The site on this DUF4351 domain-containing protein from Oscillatoriales posed a problem of mixed chemistry. Its helices and adjoining loops set nonpolar side chains beside acidic and basic ones, so an antibody Fv had to cover a greasy surface without stranding charges away from water.

Target sequence: MRYVTSIEQMGIEQGNIQQGQIDIIEVLEVRFGEVSETISQQIYATQDPAMLKTLLRQAITIESLAEFQQAIALGTSK

Starting Fv: VH: QVQLVQSGAEVKKPGSSVKVSCKASGGSLNDYWVHWVRQAPGQGLEWMGGILPISGTTDYNQRFKGRVTITADESTSTAYMELSSLRSEDTAVYYCARTMGEYGPRDALLYWGQGTLVTVSS VL: DIVMTQTPLSLSVTPGQPASISCRSSQSLPLVPDFDLLHWYLQKPGQSPQLLIYFNDIRASGVPDRFSGSGSGTDFTLKISRVEAEDVGVYYCMQTYQSPPTFGQGTKLEIK

Computed backbone of the complex, before any changes:
Amino acid sequence: MRYVTSIEQMGIEQGNIQQGQIDIIEVLEVRFGEVSETISQQIYATQDPAMLKTLLRQAITIESLAEFQQAIALGTSK
Amino acid sequence: QVQLVQSGAEVKKPGSSVKVSCKASGGSLNDYWVHWVRQAPGQGLEWMGGILPISGTTDYNQRFKGRVTITADESTSTAYMELSSLRSEDTAVYYCARTMGEYGPRDALLYWGQGTLVTVSS
Amino acid sequence: DIVMTQTPLSLSVTPGQPASISCRSSQSLPLVPDFDLLHWYLQKPGQSPQLLIYFNDIRASGVPDRFSGSGSGTDFTLKISRVEAEDVGVYYCMQTYQSPPTFGQGTKLEIK
Repeated sequence: MRYVTSIEQMGIEQGNIQQGQIDIIEVLEVRFGEVSETISQQIYATQDPAMLKTLLRQAITIESLAEFQQAIALGTSK
Repeated sequence: QVQLVQSGAEVKKPGSSVKVSCKASGGSLNDYWVHWVRQAPGQGLEWMGGILPISGTTDYNQRFKGRVTITADESTSTAYMELSSLRSEDTAVYYCARTMGEYGPRDALLYWGQGTLVTVSS
Repeated sequence: DIVMTQTPLSLSVTPGQPASISCRSSQSLPLVPDFDLLHWYLQKPGQSPQLLIYFNDIRASGVPDRFSGSGSGTDFTLKISRVEAEDVGVYYCMQTYQSPPTFGQGTKLEIK
């Protein structure tokens, strides 16, 4: 069994978060073309891995970037 | 619910042109790619080209090189496909179809017109 | 152009039995995991094509859950868990990864 330090664990978690963010942007770009800075900034502000998985599924199923922006605003709002 | 209604069947002579219309009701085509797909009798589906009406951006299948012209009229939410220099091999049902998602050409085709039979005979 | 090859070209199934249709692309379709630009359509006799499955494994609205899609890379499969009489028609796969979009040659499903 490989032991993981707390610094290594933070790096692994940040890497997974960044990959989740990149995957969402790639889906949106493939489907809808260039993604606005506003949407990109909202995606990069999303740090919860579970929310990123939800947003990826939404990016695949929504019909417009406006629908996606509504979804991310609702999911990140307090 | 969006519905695509195409113009009626046409009988054409070799060497002439045909222009098929595709009008949306219950929604607009302007922000979505509209693709044209044909089907010869007893054959499969063949993509011809498409347009994004709001920008006028087009993409064409090179197999038809120069014979297909796709246009749109934003004010009437209508797309058009014109095929010139008709041959007997162009006898087919011509479908228009709209993408599921806005702006990008690479989505699935969600709404389909009823098809327009074009018969090319001497 | 990306060539899409379907097998079988014709399929005769007893009602209530499963059916499986294969679609192979001449090159890999693009991958973000679980995001393939591959779609399935059904053309019932005398009708326009209708979307069944998009992005490989997502059922279009109103499509019964007996239809499912799977696969990746170059190999994709449409499955019908229990064939019903209304499933008769020609099934097409389509790639939209690269222009021109291309269809498989079709698989005719019949009830025997």

Residues are numbered sequentially along each chain, with antibody positions marked VH or VL. Every structure and outcome here was computed, and none was measured. Each variant was made from the parent sequence, meaning the best design up to that point, and was compared with it.

## Variant 1: VH E102G

VH E102, in CDR-H3, made a backbone-to-backbone hydrogen bond with target E63 and lay against target S64. With glycine in its place, predicted binding was stronger, and the mutation was carried forward.

The glycine only grazed target R31, F32 and E63, but other residues gained packing: VH Y103 on target F32, VH D107 on target R31 and VL L31 on target V27. VL F35 let go of target V27 and R31. Glycine probably let the loop settle differently, and removing an acid near target E63 may also have eased repulsion.

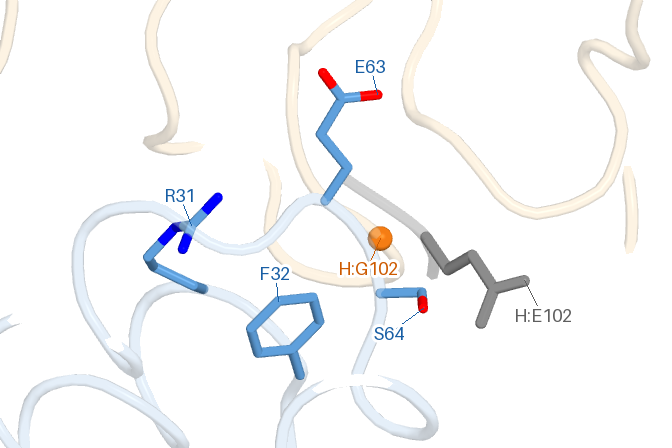
VH E102G, with the old side chain in gray, the new residue in orange and target R31, F32, E63 and S64 in blue. These views use one predicted model apiece and draw its polar contacts as dashes; only those that persist from model to model count as bonds in the text.

## Variant 2: VH L29F

VH L29, in CDR-H1, had no lasting contact with the target. The phenylalanine variant ranked higher and became the parent sequence.

The ring made no lasting contact either. Elsewhere, VH M100 came against target E63, VH G102 gained a backbone hydrogen bond with target F32, and VL F35 reached target L56. The effect was presumably indirect, perhaps through packing within VH that shifted the binding loops.

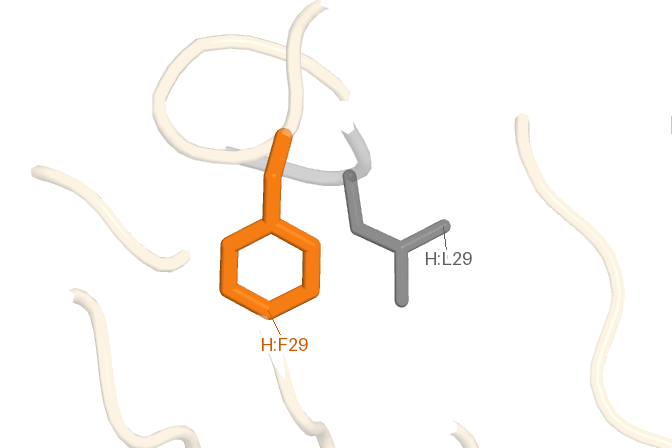
VH L29F, with no target residue near enough to be drawn.

## Variant 3: VH G102P

The backbone of VH G102 was hydrogen-bonded to the backbones of target R31 and F32. Proline made the modelled interaction much weaker and was not kept.

It rested on target F32 without those bonds. VH Y32 and M100 lost contacts with target E63, and VH D107 lost its packing on target R31, although CDR-L1 gained some contacts. Proline has no amide hydrogen and restricts backbone angles, and either property could have disturbed this close approach.

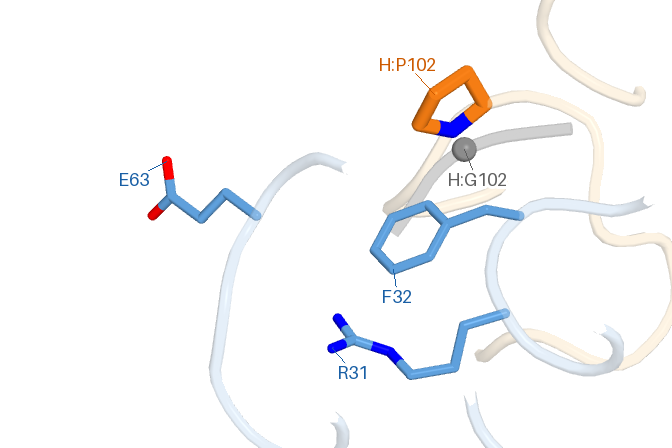
VH G102P beside target R31, F32 and E63.

## Variant 4: VL F55L

VL F55, in CDR-L2, lay against target R31 and I60. The leucine variant was far inferior by the score and was dropped.

No reliable pose emerged, so its contacts could not be read. Leucine is also hydrophobic, which suggested that the size or flat face of the ring mattered against arginine and isoleucine.

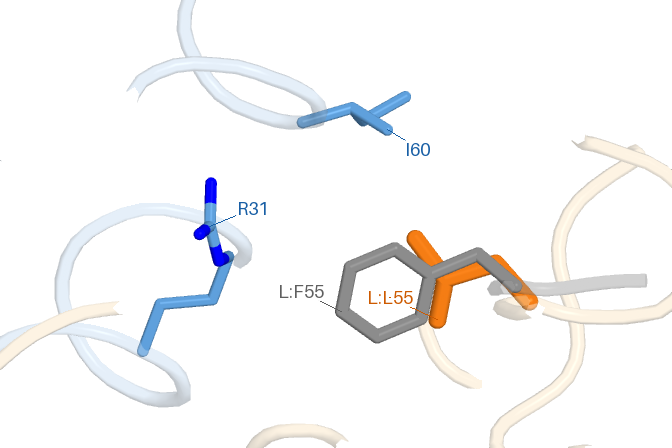
VL F55L with target R31 and I60.

## Variant 5: VH M100Y

Tyrosine replaced VH M100, a CDR-H3 residue resting on target E63. This variant ranked lower, and methionine stayed.

The tyrosine touched target R31, T61 and E63 and hydrogen-bonded to the T61 backbone. VH R98 gained a salt bridge to target E63, while VL Y54 came off target I60. These mostly added contacts did not explain the result, though fitting a rigid ring here may have carried a cost.

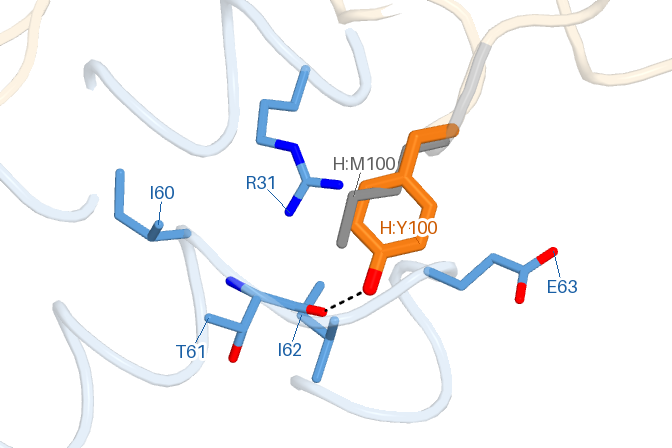
VH M100Y near target R31, I60, T61 and E63.

## Variant 6: VH G101Y

VH G101 only brushed target R31, F32 and E63. Predicted binding was much weaker with tyrosine there, so the parent sequence stood.

The variant could not be placed on the target with confidence. There may have been no room for a ring, or the loop may have needed backbone angles that glycine adopts most easily.

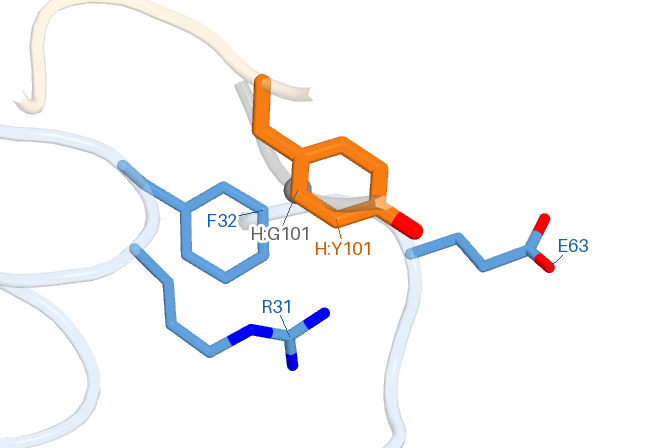
VH G101Y with target R31, F32 and E63.

## Variant 7: VH G104S

VH G104 made glancing contact with target V30 through G33. Changing it to serine left the ranking about level, and the mutation was not adopted.

Serine hydrogen-bonded to the backbone of target V30 and leaned on target R31, while VL L37 gained contact with V30. However, VH G102 lost its backbone bond to target F32, and VH D107 its packing on target R31. The gains and losses plausibly cancelled.

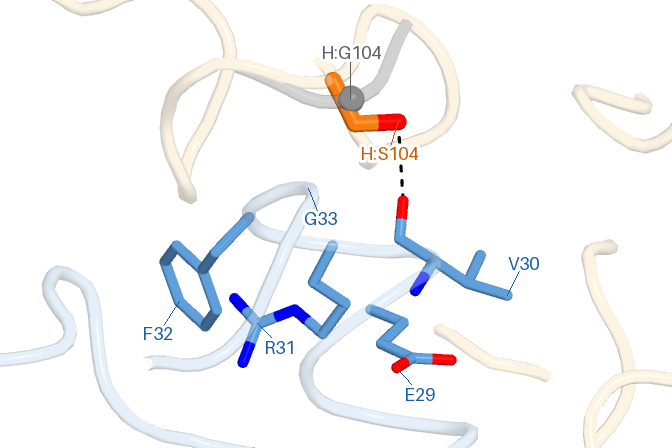
VH G104S alongside target E29 through G33.

## Variant 8: VH D107N

VH D107 lay against target R31 and formed a salt bridge with it. The modelled interaction became far weaker with asparagine, and aspartate was retained.

There was no trustworthy pose to inspect. Because asparagine keeps roughly the same shape without the charge, loss of the ion pair was the likeliest cause.

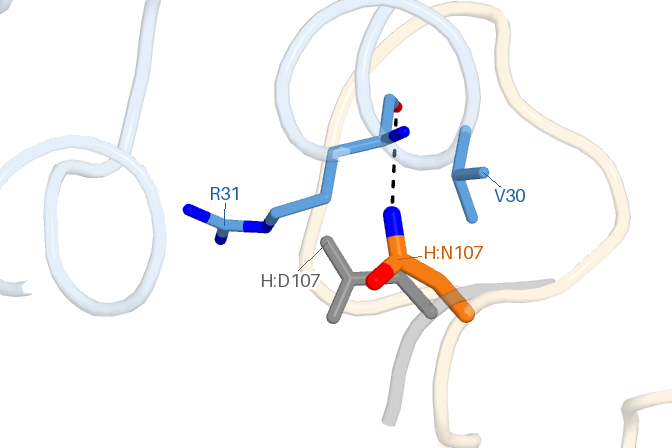
VH D107N beside target V30 and R31.

## Variant 9: VH M100K

VH M100, still resting on target E63, was changed to lysine. The variant was superior by the score and became the parent sequence.

Lysine packed against target T61 and E63, hydrogen-bonded to the T61 backbone and formed a salt bridge with E63. Tyrosine had reached that backbone too, so the hydrogen bond alone was an unlikely explanation. Lysine probably fitted because it kept a slender, flexible chain like methionine's while bringing a positive charge to the acid.

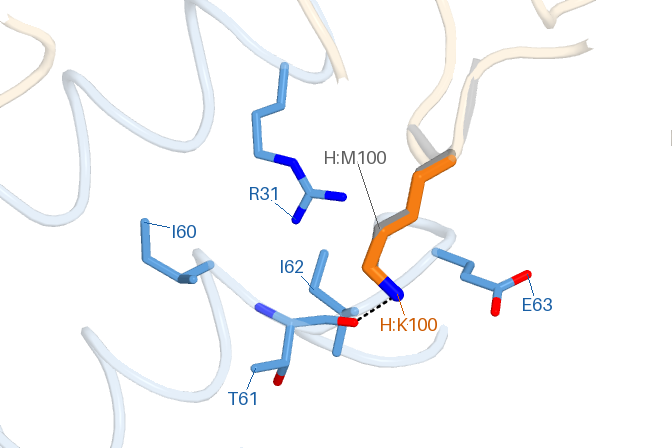
VH M100K near target R31, I60, T61 and E63.

## Variant 10: VH G102P

In the new parent sequence, VH G102 lightly touched target R31, F32, G33 and E63. Proline in this background ranked far lower and was discarded.

It again rested on target F32. VH Y32 and Y111 lost hydrogen bonds to target E63, and VH K100 lost its packing on target T61. Since glycine had no steady backbone bond to lose this time, proline's rigidity or bulk seemed the better explanation for both results.

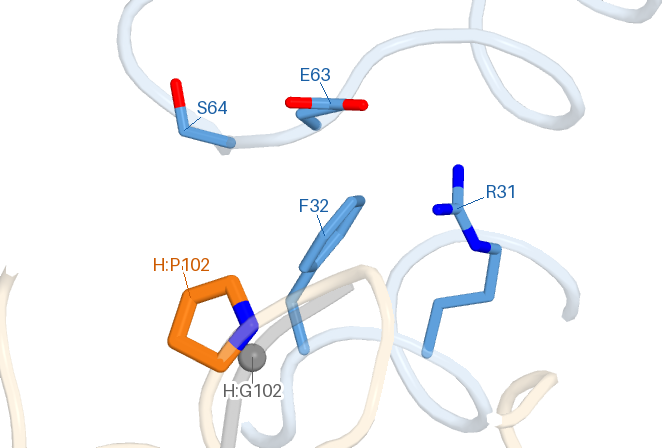
VH G102P with target R31, F32, E63 and S64.

## Variant 11: VL F35Y

VL F35, in CDR-L1, covered target L56 and I60. Predicted binding was essentially unchanged with tyrosine, and phenylalanine stayed.

The new ring covered the same residues. Its hydroxyl was apparently tolerated but found no partner on the target.

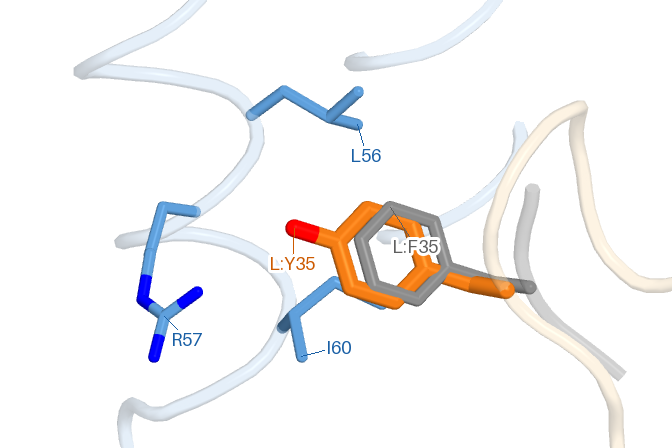
VL F35Y beside target L56, R57 and I60.

## Variant 12: VH Y103G

VH Y103 sat against target F32. Cutting it back to glycine gave a variant far inferior by the score, which was set aside.

Glycine only skimmed target R31, F32 and G33. VL L37 gained target V30, but VH K100 lost packing on target T61, VH Y111 its bond to target E63, and VL Y54 its contact with target I60. The aromatic pairing probably helped to seat the wider interface.

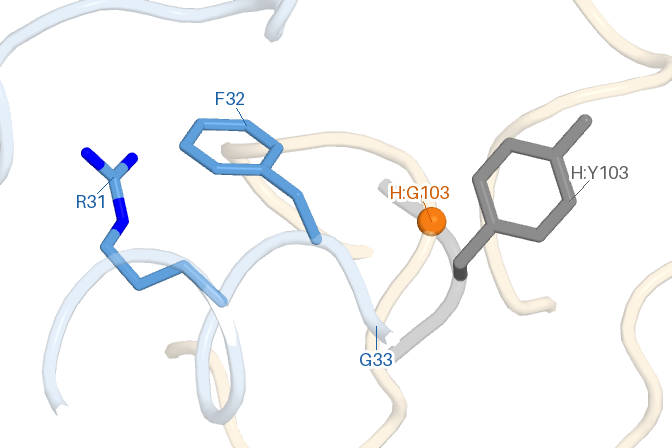
VH Y103G with target R31, F32 and G33.

## Variant 13: VH G101K

Lysine replaced VH G101, which had only marginal contact with target R31, F32 and E63. The modelled interaction got much weaker, and glycine remained.

No dependable pose was found. With a flexible cation faring like the aromatic ring, the position appeared to need glycine's small size or backbone freedom.

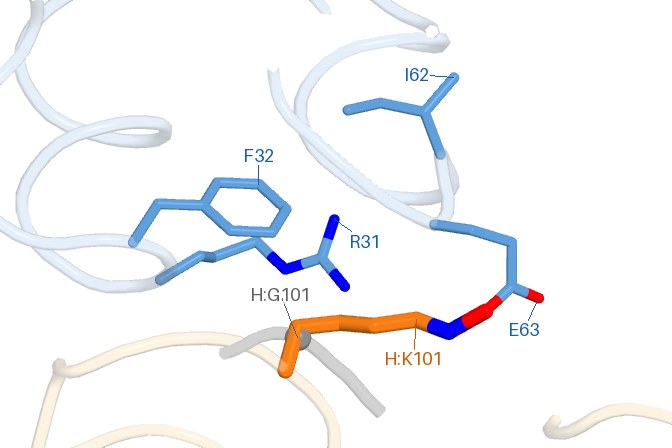
VH G101K near target R31, F32, I62 and E63.

## Variant 14: VH R106F

VH R106 scarcely reached target V30. The phenylalanine variant ranked about the same and was not carried forward.

The ring found no persistent contact, and VL I58 slipped off target I60. Tolerance of so different a side chain suggested that this position contributed little.

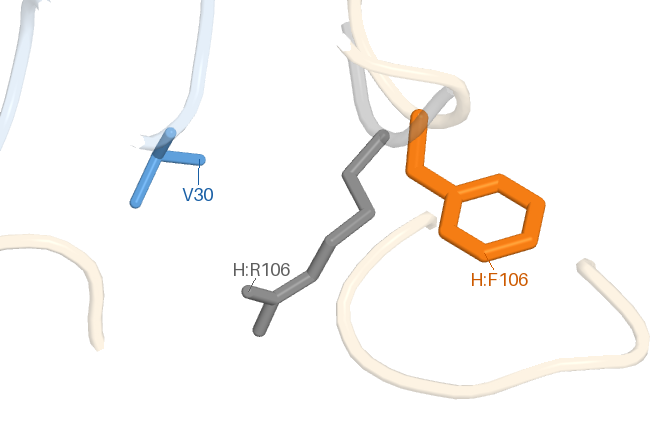
VH R106F with target V30.

## Variant 15: VH G102E

VH G102, in light contact with target R31, F32, G33 and E63, was returned to the original glutamate. Predicted binding was far weaker, so the parent sequence was kept.

Glutamate recovered its backbone bond with target E63 and its contact with target S64. In exchange, VH Y32 lost its bond to the E63 backbone, VH K100 its packing on target T61, and VH D107 its packing on target R31. Glutamate seemed to make its own contacts at the expense of its neighbours.

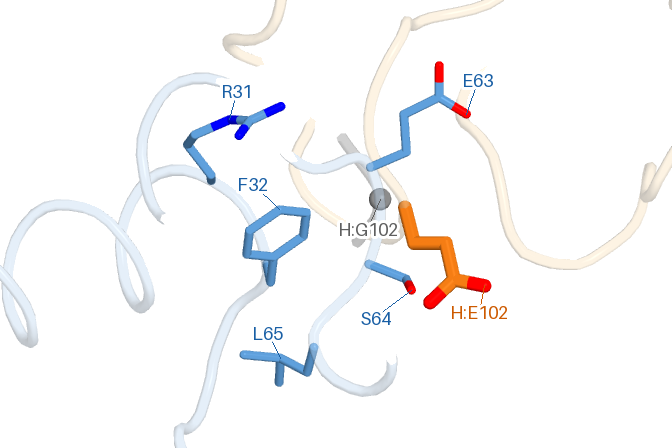
VH G102E near target R31, F32, E63 and S64.

## Variant 16: VL F55R

VL F55, still lying on target R31 and I60, was changed to arginine. The variant ranked far lower and was not kept.

Its placement on the target was uncertain. Repulsion from target R31 may have contributed, but neutral leucine had also fared poorly, pointing to loss of the ring as the shared cause.

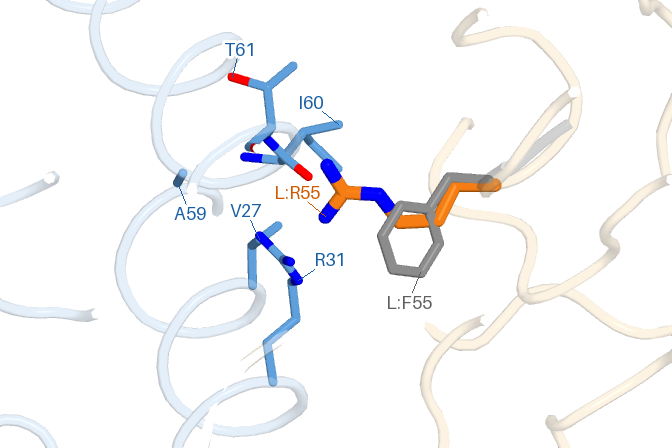
VL F55R overlaid on the parent's pose, with target V27, R31, A59, I60 and T61.

## The resulting design and the site's preferences

The best design was variant 9, carrying VH L29F, M100K and E102G. It ranked far higher than the starting Fv, and its interface was predicted with confidence.

Final Fv: VH: QVQLVQSGAEVKKPGSSVKVSCKASGGSFNDYWVHWVRQAPGQGLEWMGGILPISGTTDYNQRFKGRVTITADESTSTAYMELSSLRSEDTAVYYCARTKGGYGPRDALLYWGQGTLVTVSS VL: DIVMTQTPLSLSVTPGQPASISCRSSQSLPLVPDFDLLHWYLQKPGQSPQLLIYFNDIRASGVPDRFSGSGSGTDFTLKISRVEAEDVGVYYCMQTYQSPPTFGQGTKLEIK

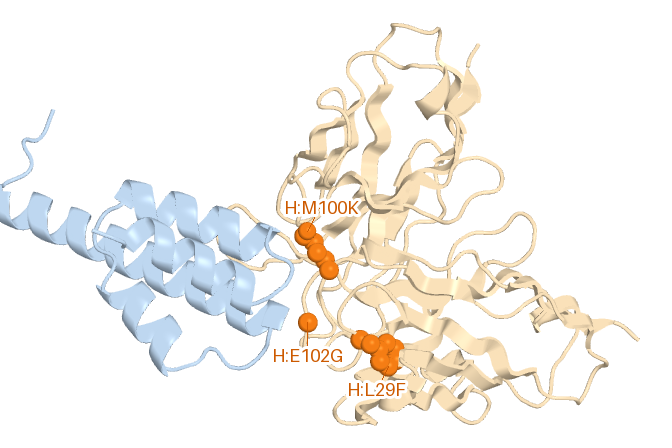
The final complex, with the target in pale blue, the Fv in pale orange and side chains that differ from the start as orange spheres.

The predictions favored matched charges in CDR-H3: an acid at VH 107 for target R31, and a slender cation at VH 100 for target E63, which also made hydrogen bonds with VH Y32 and Y111. They favored aromatic rings at VH 103 against target F32 and at VL 55 against target R31 and I60. Either phenylalanine or tyrosine served at VL 35, and phenylalanine was preferred to leucine at VH 29, outside the contact surface. VL L31 and V32 covered the helix around target V27, and VL Y54 and I58 met target I60, though none of these was varied.

Glycine was favored at VH 101 and 102, probably because it let the loop fit closely. The changes to avoid, by these predictions, were bulk at VH 101, proline or glutamate at VH 102, tyrosine at VH 100, neutralizing VH 107, and removing the ring at VH 103 or VL 55.